# Fitting a helical minibinder to a Priestia Rok domain protein

A surface built from helices poses a problem of both shape and chemistry. At this site, leucine, methionine and phenylalanine side chains lie among polar and charged groups. A binder has to cover the nonpolar surface without crowding it, while compensating any polar group that it takes away from water.

The target is a Repressor Rok winged helix domain-containing protein from Priestia, and the sequence used may be a single domain of it.

Target sequence: MESQQQEWLVKRLTQSKEHIMRCMLNFMKETELIKEEMEQRGMNTTNITSTLTLKQAHREKLEAYLIAIQLFKSNPKKCFTLTLLRKHVQKHVDYPLPSNAYFIEKIQGINPFIRKVRRGCYQYIDHL

The starting minibinder has 63 residues: HRFSKRVQKEIREIIWLQAVFGKIMASQRLEILKAMGGSGSAIRSAQSSVEKNEKLEKKYIPQ

This is the structural model for those sequences.
Amino acid sequence: MESQQQEWLVKRLTQSKEHIMRCMLNFMKETELIKEEMEQRGMNTTNITSTLTLKQAHREKLEAYLIAIQLFKSNPKKCFTLTLLRKHVQKHVDYPLPSNAYFIEKIQGINPFIRKVRRGCYQYIDHL
Amino acid sequence: HRFSKRVQKEIREIIWLQAVFGKIMASQRLEILKAMGGSGSAIRSAQSSVEKNEKLEKKYIPQ
């Protein structure tokens, strides 16, 4: 009973975490559009550049991890090697991905239902 | 009822993420106000929000 309630709560908190990260990504994209409009109107964007550079770095990390998590969740019966996973994510982002170990550790830290099911193979398992 | 260690970890991460997001939003508002010549009051308010969120971010940073 308590273990099932805590599993449910972990699932809901994980969903909330992914939602917050998606909202942050969308906000950063809207920031880029606002900057572009300001530049078209001849407004000073010098101060925005430093903030947007920091936000760009955050967006790139968030986007890559969210794309990977969505791939797992959309294919819950498929086991992914890191090679296949990274190839898919790389199609959607313009920057180099971090090392294999760091990449998968960050993904699993965001969503603990993404599990190593055998050597070199990861899968979305919808229970703890 | 007390939350498990795993649930407590997730809650801390959410608070940390909310602080990070709050910092990003306040920083954007601050930069836009500076670029558009916003009032000193509005600029001070945005700066205060950045500082508040920075403190929360540091407090809840994941280990």

All structures and outcomes here come from computation, so every change in binding is a prediction and none is a measurement. Each variant is made from the best design so far and compared with it.

## The middle of the binder's first helix

On a first assessment, L17→H is predicted to hurt binding. Binder L17 sits midway along the first helix, where it lies against target K17 and M21. With histidine there, the complex cannot be modelled with confidence. Leucine suits both methionine and the hydrocarbon stem of lysine, and a polar imidazole ring is probably a poorer partner for them. Leucine stays.

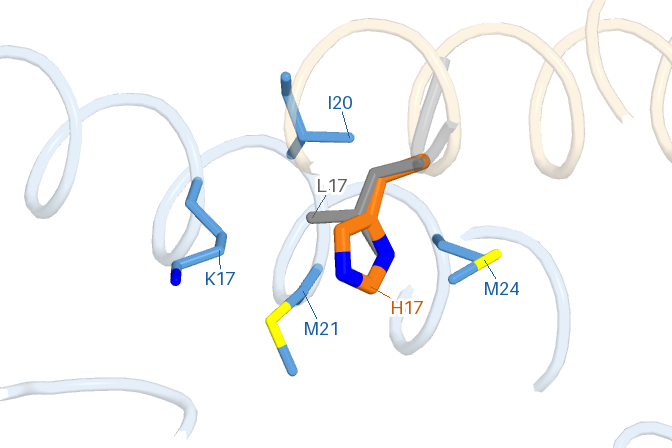
L17→H beside target K17, I20, M21 and M24, with the old side chain in gray, the new one in orange and target residues in blue. Dashes in these pictures mark polar contacts in a single prediction; the text counts only contacts that most of the models share.

For I24→L, the predicted binding outlook is positive. Isoleucine at binder position 24, two turns farther along, touches target F27. Leucine keeps that contact and also reaches target L52. The two residues are isomers, so the gain probably comes from shape: moving the branch one carbon away from the backbone changes the reach of the methyl groups and generally suits a helix better. This variant becomes the best design so far.

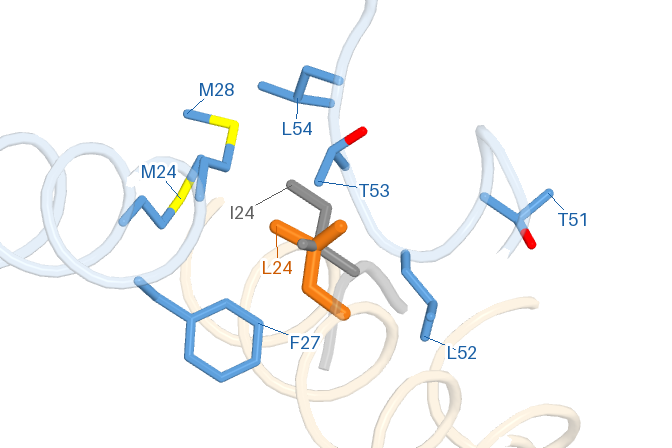
I24→L among target residues including M24, F27, M28 and L52.

The L24→F variant's modelled engagement with the target fades sharply. Binder L24 rests against target F27 and L52, whereas phenylalanine yields no reliable placement of the binder. An aromatic ring can pair well with another, but it is also broad and rigid, and this space may not accommodate it easily. L24 is retained.

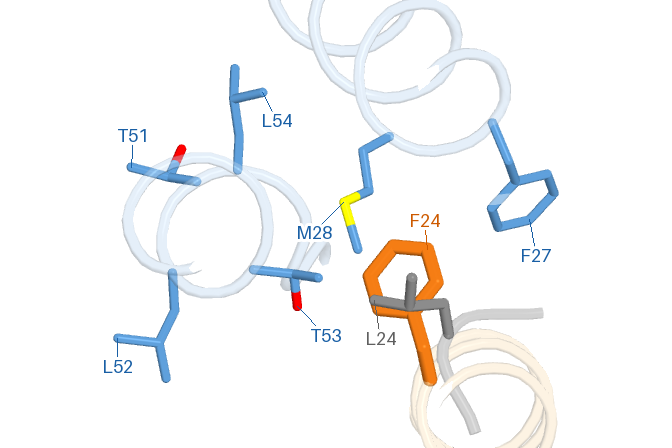
L24→F with target F27, M28 and T51 through L54.

## Along the helix and into the N-terminal loop

Computed binding for E10→W is much weaker. Binder E10, early in the helix, lies against target L13 and forms a salt bridge with target K17. The tryptophan variant gives no trustworthy complex to inspect. A neutral indole cannot form that salt bridge, and its bulk may add a steric penalty, so glutamate is kept.

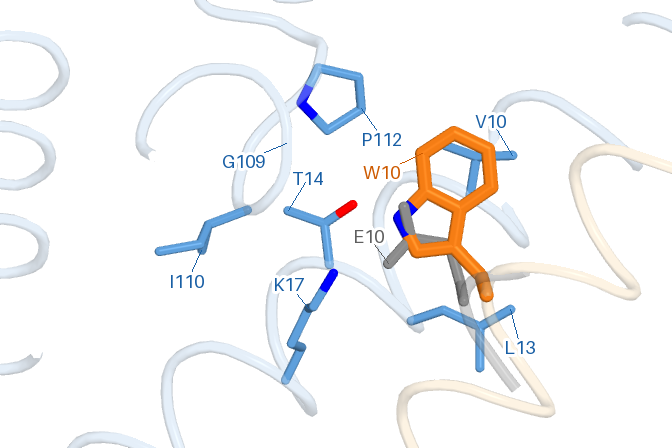
E10→W near target residues including L13, T14, K17 and P112.

M25→Q is predicted to help binding. Methionine at this position of the binder helix touches target F27, and glutamine does the same, so the contacts do not explain the improvement. One possibility is that the position is partly exposed to water, which would suit an amide. Q25 joins L24 in the best design so far.

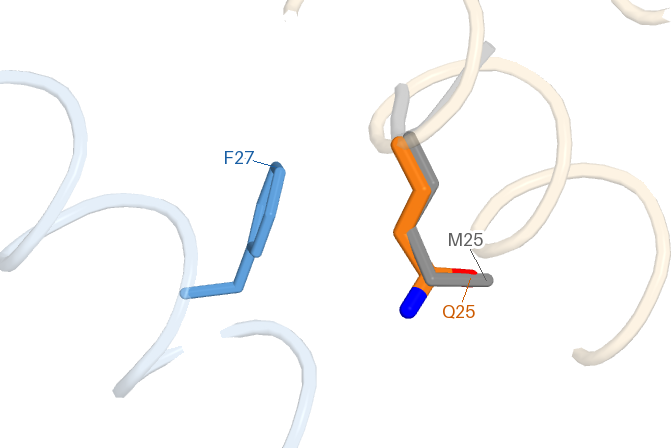
M25→Q next to target F27.

The computed outlook for R2→K is neutral. Binder R2, in the N-terminal loop, makes a backbone hydrogen bond to target Q6. Lysine only grazes target M1 and Q6, while neighboring binder F3 gains a contact with target M1. The positive charge is conserved, and the small rearrangements may offset each other. The mutation is not carried forward.

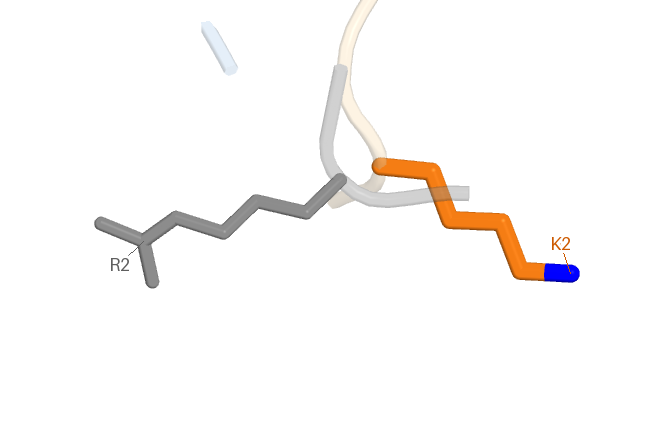
R2→K on the binder, with no target residue near enough to be drawn.

With F21→I, engagement with the target is expected to fall steeply. The ring of binder F21 extends from the helix across target C23, M24 and F27. Isoleucine keeps C23 and M24 but loses F27, and a new contact between binder L24 and target M24 does not make up the difference. Nonpolar character alone seems insufficient at a position that may need the span of a ring. F21 remains.

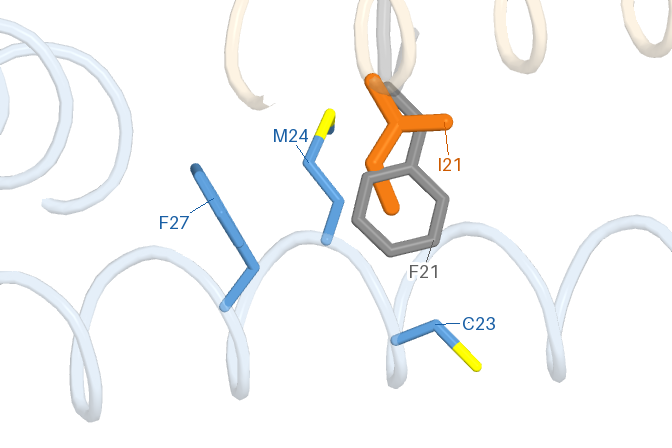
F21→I facing target C23, M24 and F27.

The calculation for V7→M gives much weaker binding. Binder V7, near the start of the helix, sits against target L9. Methionine touches both L9 and Q6 of the target, but the backbone hydrogen bond from binder S4 to target Q6 disappears. Binder K9 also ceases to lie close to the like-charged target K17. The longer side chain may displace this end of the binder, at a cost greater than any relief from repulsion. Valine is kept.

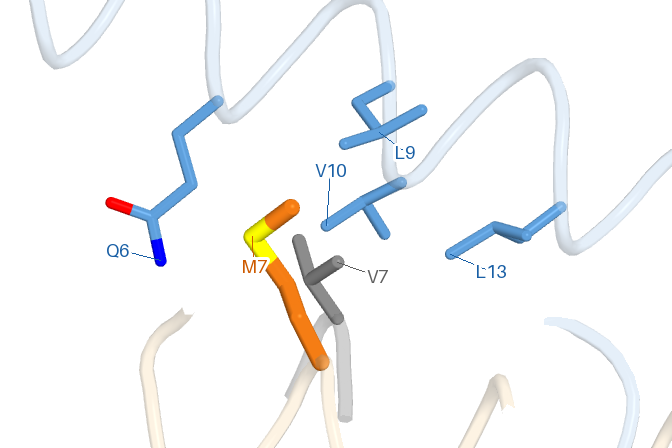
V7→M among target Q6, L9, V10 and L13.

## The face opposite target K17 and M24

E13→R is predicted to hurt binding severely. Glutamate at this position of the binder helix forms a salt bridge with target K17. Arginine still lies against that lysine, but now presents a positive charge to it. The backbone hydrogen bond from binder S4 to target Q6 is lost, as is the close approach of binder K9 to target K17. Exchanging attraction for repulsion is the likely cause of the decline, and E13 stays.

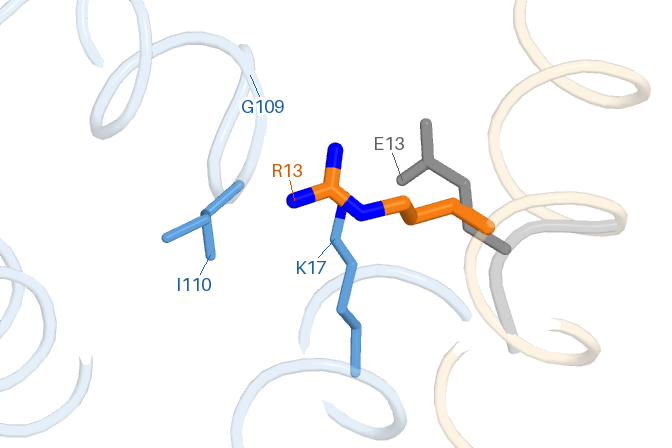
E13→R with target K17, G109 and I110.

For V20→P, the modelled binding outlook is strongly negative. Binder V20 touches target M24, and the proline variant has no dependable bound arrangement. Proline lacks the amide hydrogen needed for helical hydrogen bonding and tends to kink a helix. The damage therefore probably extends to the backbone that positions the neighboring side chains. The mutation is set aside.

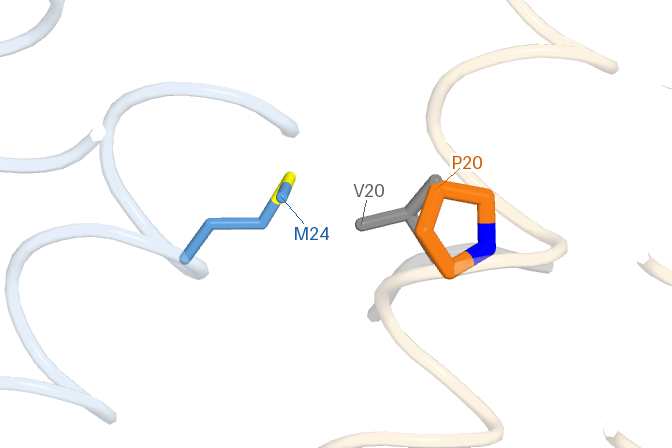
V20→P opposite target M24.

The F21→A variant's predicted engagement drops greatly. Where binder F21 covers target C23, M24 and F27, alanine reaches only M24. Alanine favors helices, so lost packing is a more plausible cause than a disturbed fold. Both smaller replacements at this position give up target F27, which supports the inference that the ring's reach matters. Phenylalanine is retained.

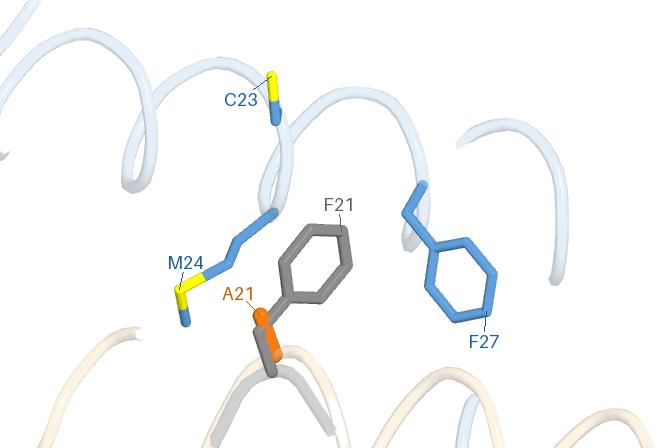
F21→A beside target C23, M24 and F27.

## The ends and center of the contact surface

Computed binding for A35→G is essentially unaltered. Binder A35 lies late in the helix and only brushes target M38 and N44, while glycine makes a similarly faint contact with target N47. The alanine methyl group apparently contributes little at this edge. The best design so far keeps A35.

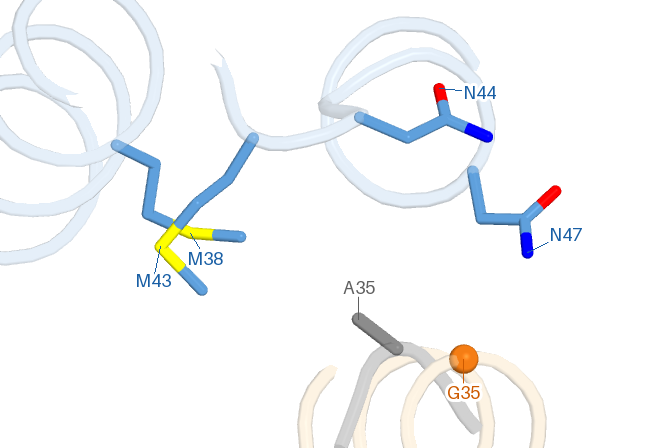
A35→G near target M38, M43, N44 and N47.

E10→T is expected to hurt binding. Threonine preserves the contact that binder E10 makes with target L13, but loses the salt bridge to target K17. Binder K9 is also no longer close to that lysine, yet any benefit from separating the two positive charges falls short. The comparison suggests that the carboxylate supplies something that packing alone does not. E10 remains in place.

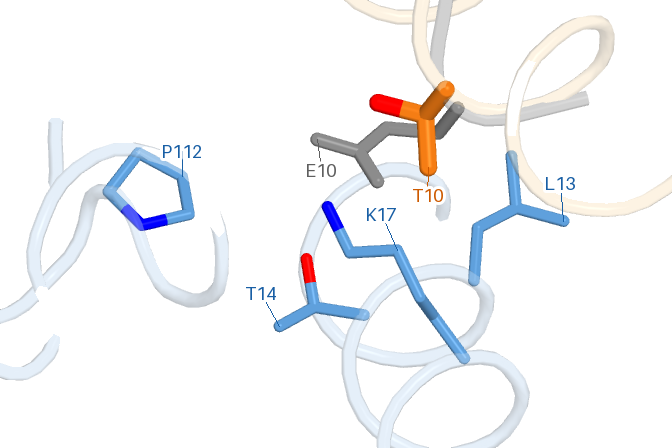
E10→T with target L13, T14, K17 and P112.

For L24→F, now made in the design carrying Q25, the predicted outlook is negative. In this background, binder L24 touches target F27 and M28. Phenylalanine keeps both and adds target M24 and K55, while binder K9 loses its proximity to target K17. The decline is less severe than in the earlier test, but its direction is the same. Touching more residues need not mean fitting better, and the ring may be crowding the interface. Leucine stays.

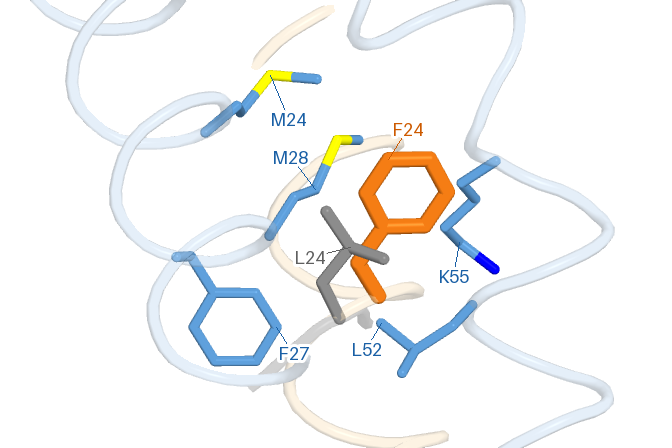
L24→F among target M24, F27, M28, L52 and K55.

With A35→M, modelled engagement remains steady. Binder A35 scarcely reaches target M38 and N44, whereas methionine settles against target M38 and I48. These added contacts bring no clear advantage, perhaps because ordering a flexible side chain costs about as much as its packing returns. Alanine is kept.

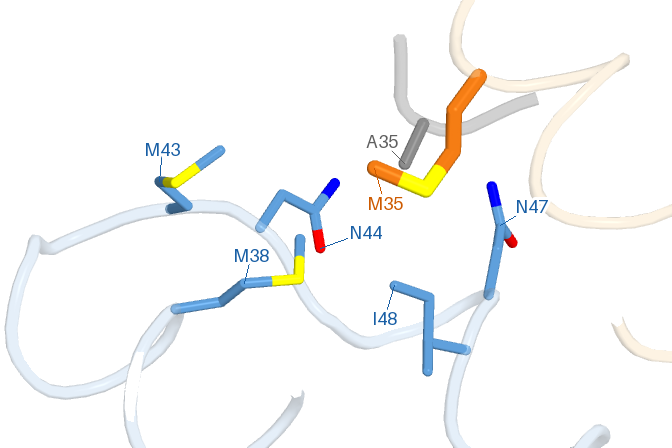
A35→M near target M38, M43, N44, N47 and I48.

The calculation for E10→D shows about the same binding. Like glutamate, aspartate touches target L13 and forms a salt bridge with target K17. Nearby, binder R6 gains a hydrogen bond to the backbone of target G109 but also comes close to the positive charge of target K17, and binder V7 gains a contact with target L13. Set beside the threonine and tryptophan variants, this result suggests that negative charge matters more here than exact length. The best design so far retains E10.

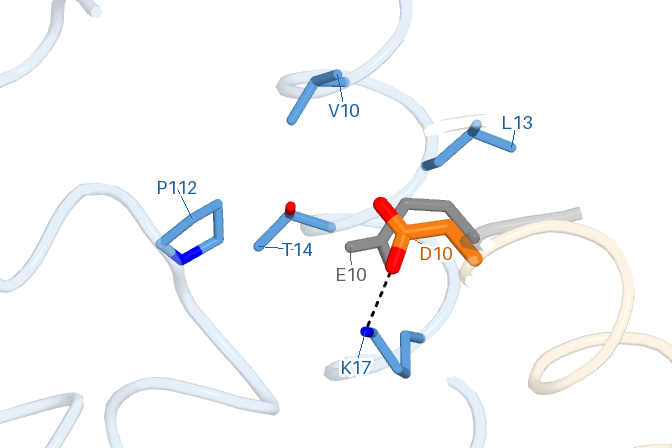
E10→D with target V10, L13, T14, K17 and P112.

## The surfaces at target T31, L13 and I20

Q28→V is predicted to help binding. Binder Q28, a helical turn beyond L24, lies against target F27 and forms a hydrogen bond with target T31. Valine gives up that bond and makes nonpolar contact with both residues. An interfacial hydrogen bond often does little more than replace one made to water, so a compact side chain against the phenyl ring and the threonine may be worth more. V28 is carried forward with L24 and Q25.

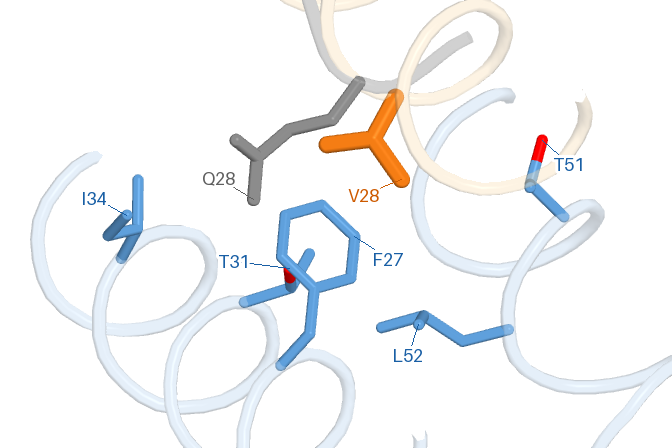
Q28→V among target F27, T31, I34, T51 and L52.

For I11→V, the computed binding outlook is neutral. Binder I11, early in the helix, touches target L13, and valine maintains the contact with one carbon fewer. Either β-branched side chain appears adequate for this surface. Isoleucine stays.

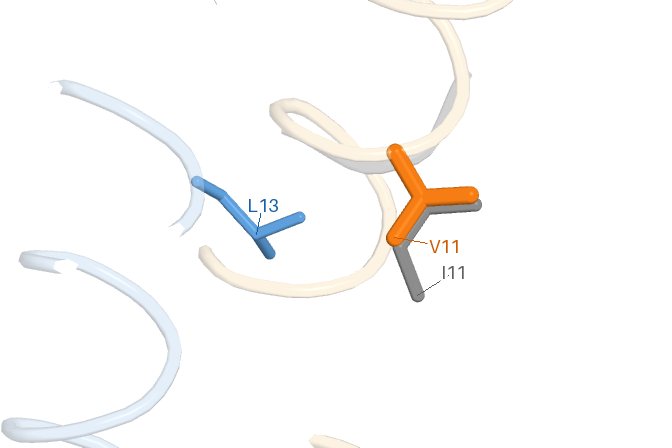
I11→V next to target L13.

The Q18→L variant's engagement is expected to hold steady. Binder Q18, in the middle of the helix, only skims target I20, while leucine makes fuller contact with it. The pairing is chemically reasonable, and the contacts do not reveal why it brings no gain. The mutation is not adopted.

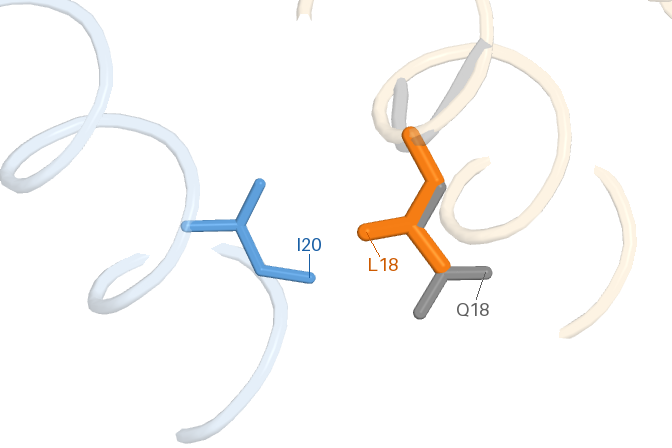
Q18→L beside target I20.

## The interface as a whole

The best design overall carries I24→L, M25→Q and Q28→V. It is predicted to bind far better than the starting design, and its interface is modelled with confidence.

Final sequence: HRFSKRVQKEIREIIWLQAVFGKLQASVRLEILKAMGGSGSAIRSAQSSVEKNEKLEKKYIPQ

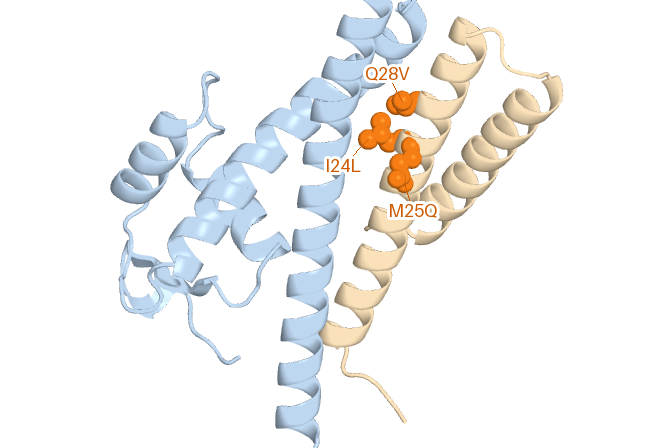
The whole final complex, with the target in pale blue, the binder in pale orange and the side chains that differ from the start as orange spheres.

The predictions favor an unbroken binder helix that presents a closely fitted nonpolar face to target C23, M24, F27, M28 and T31. On the binder, this means the broad ring of phenylalanine at 21, leucine in preference to isoleucine or phenylalanine at 24, and a compact valine at 28. Glutamine is preferred to methionine at neighboring position 25. Toward the N terminus, the favored face continues with binder L17 against target K17 and M21, isoleucine or valine at binder position 11 against target L13, and the small binder V7 against target Q6 and L9.

Around target K17, the predictions favor acidic partners: glutamate or aspartate at binder position 10, and glutamate at 13. The final model also has hydrogen bonds from binder S4 to target Q6 and from binder E31 to target N47, along with binder I14 lying across target L13 and K17, although no variant tests these positions directly. Binder positions 2, 18 and 35 tolerate the replacements examined.

The binder changes that the predictions disfavor are a smaller side chain at 21, extra bulk at 7 or 24, histidine at 17, proline at 20, and loss of the negative charge at 10 or its reversal at 13. For this target, matching the size and charge of each side chain to its surroundings is a better guide to predicted binding than adding contacts.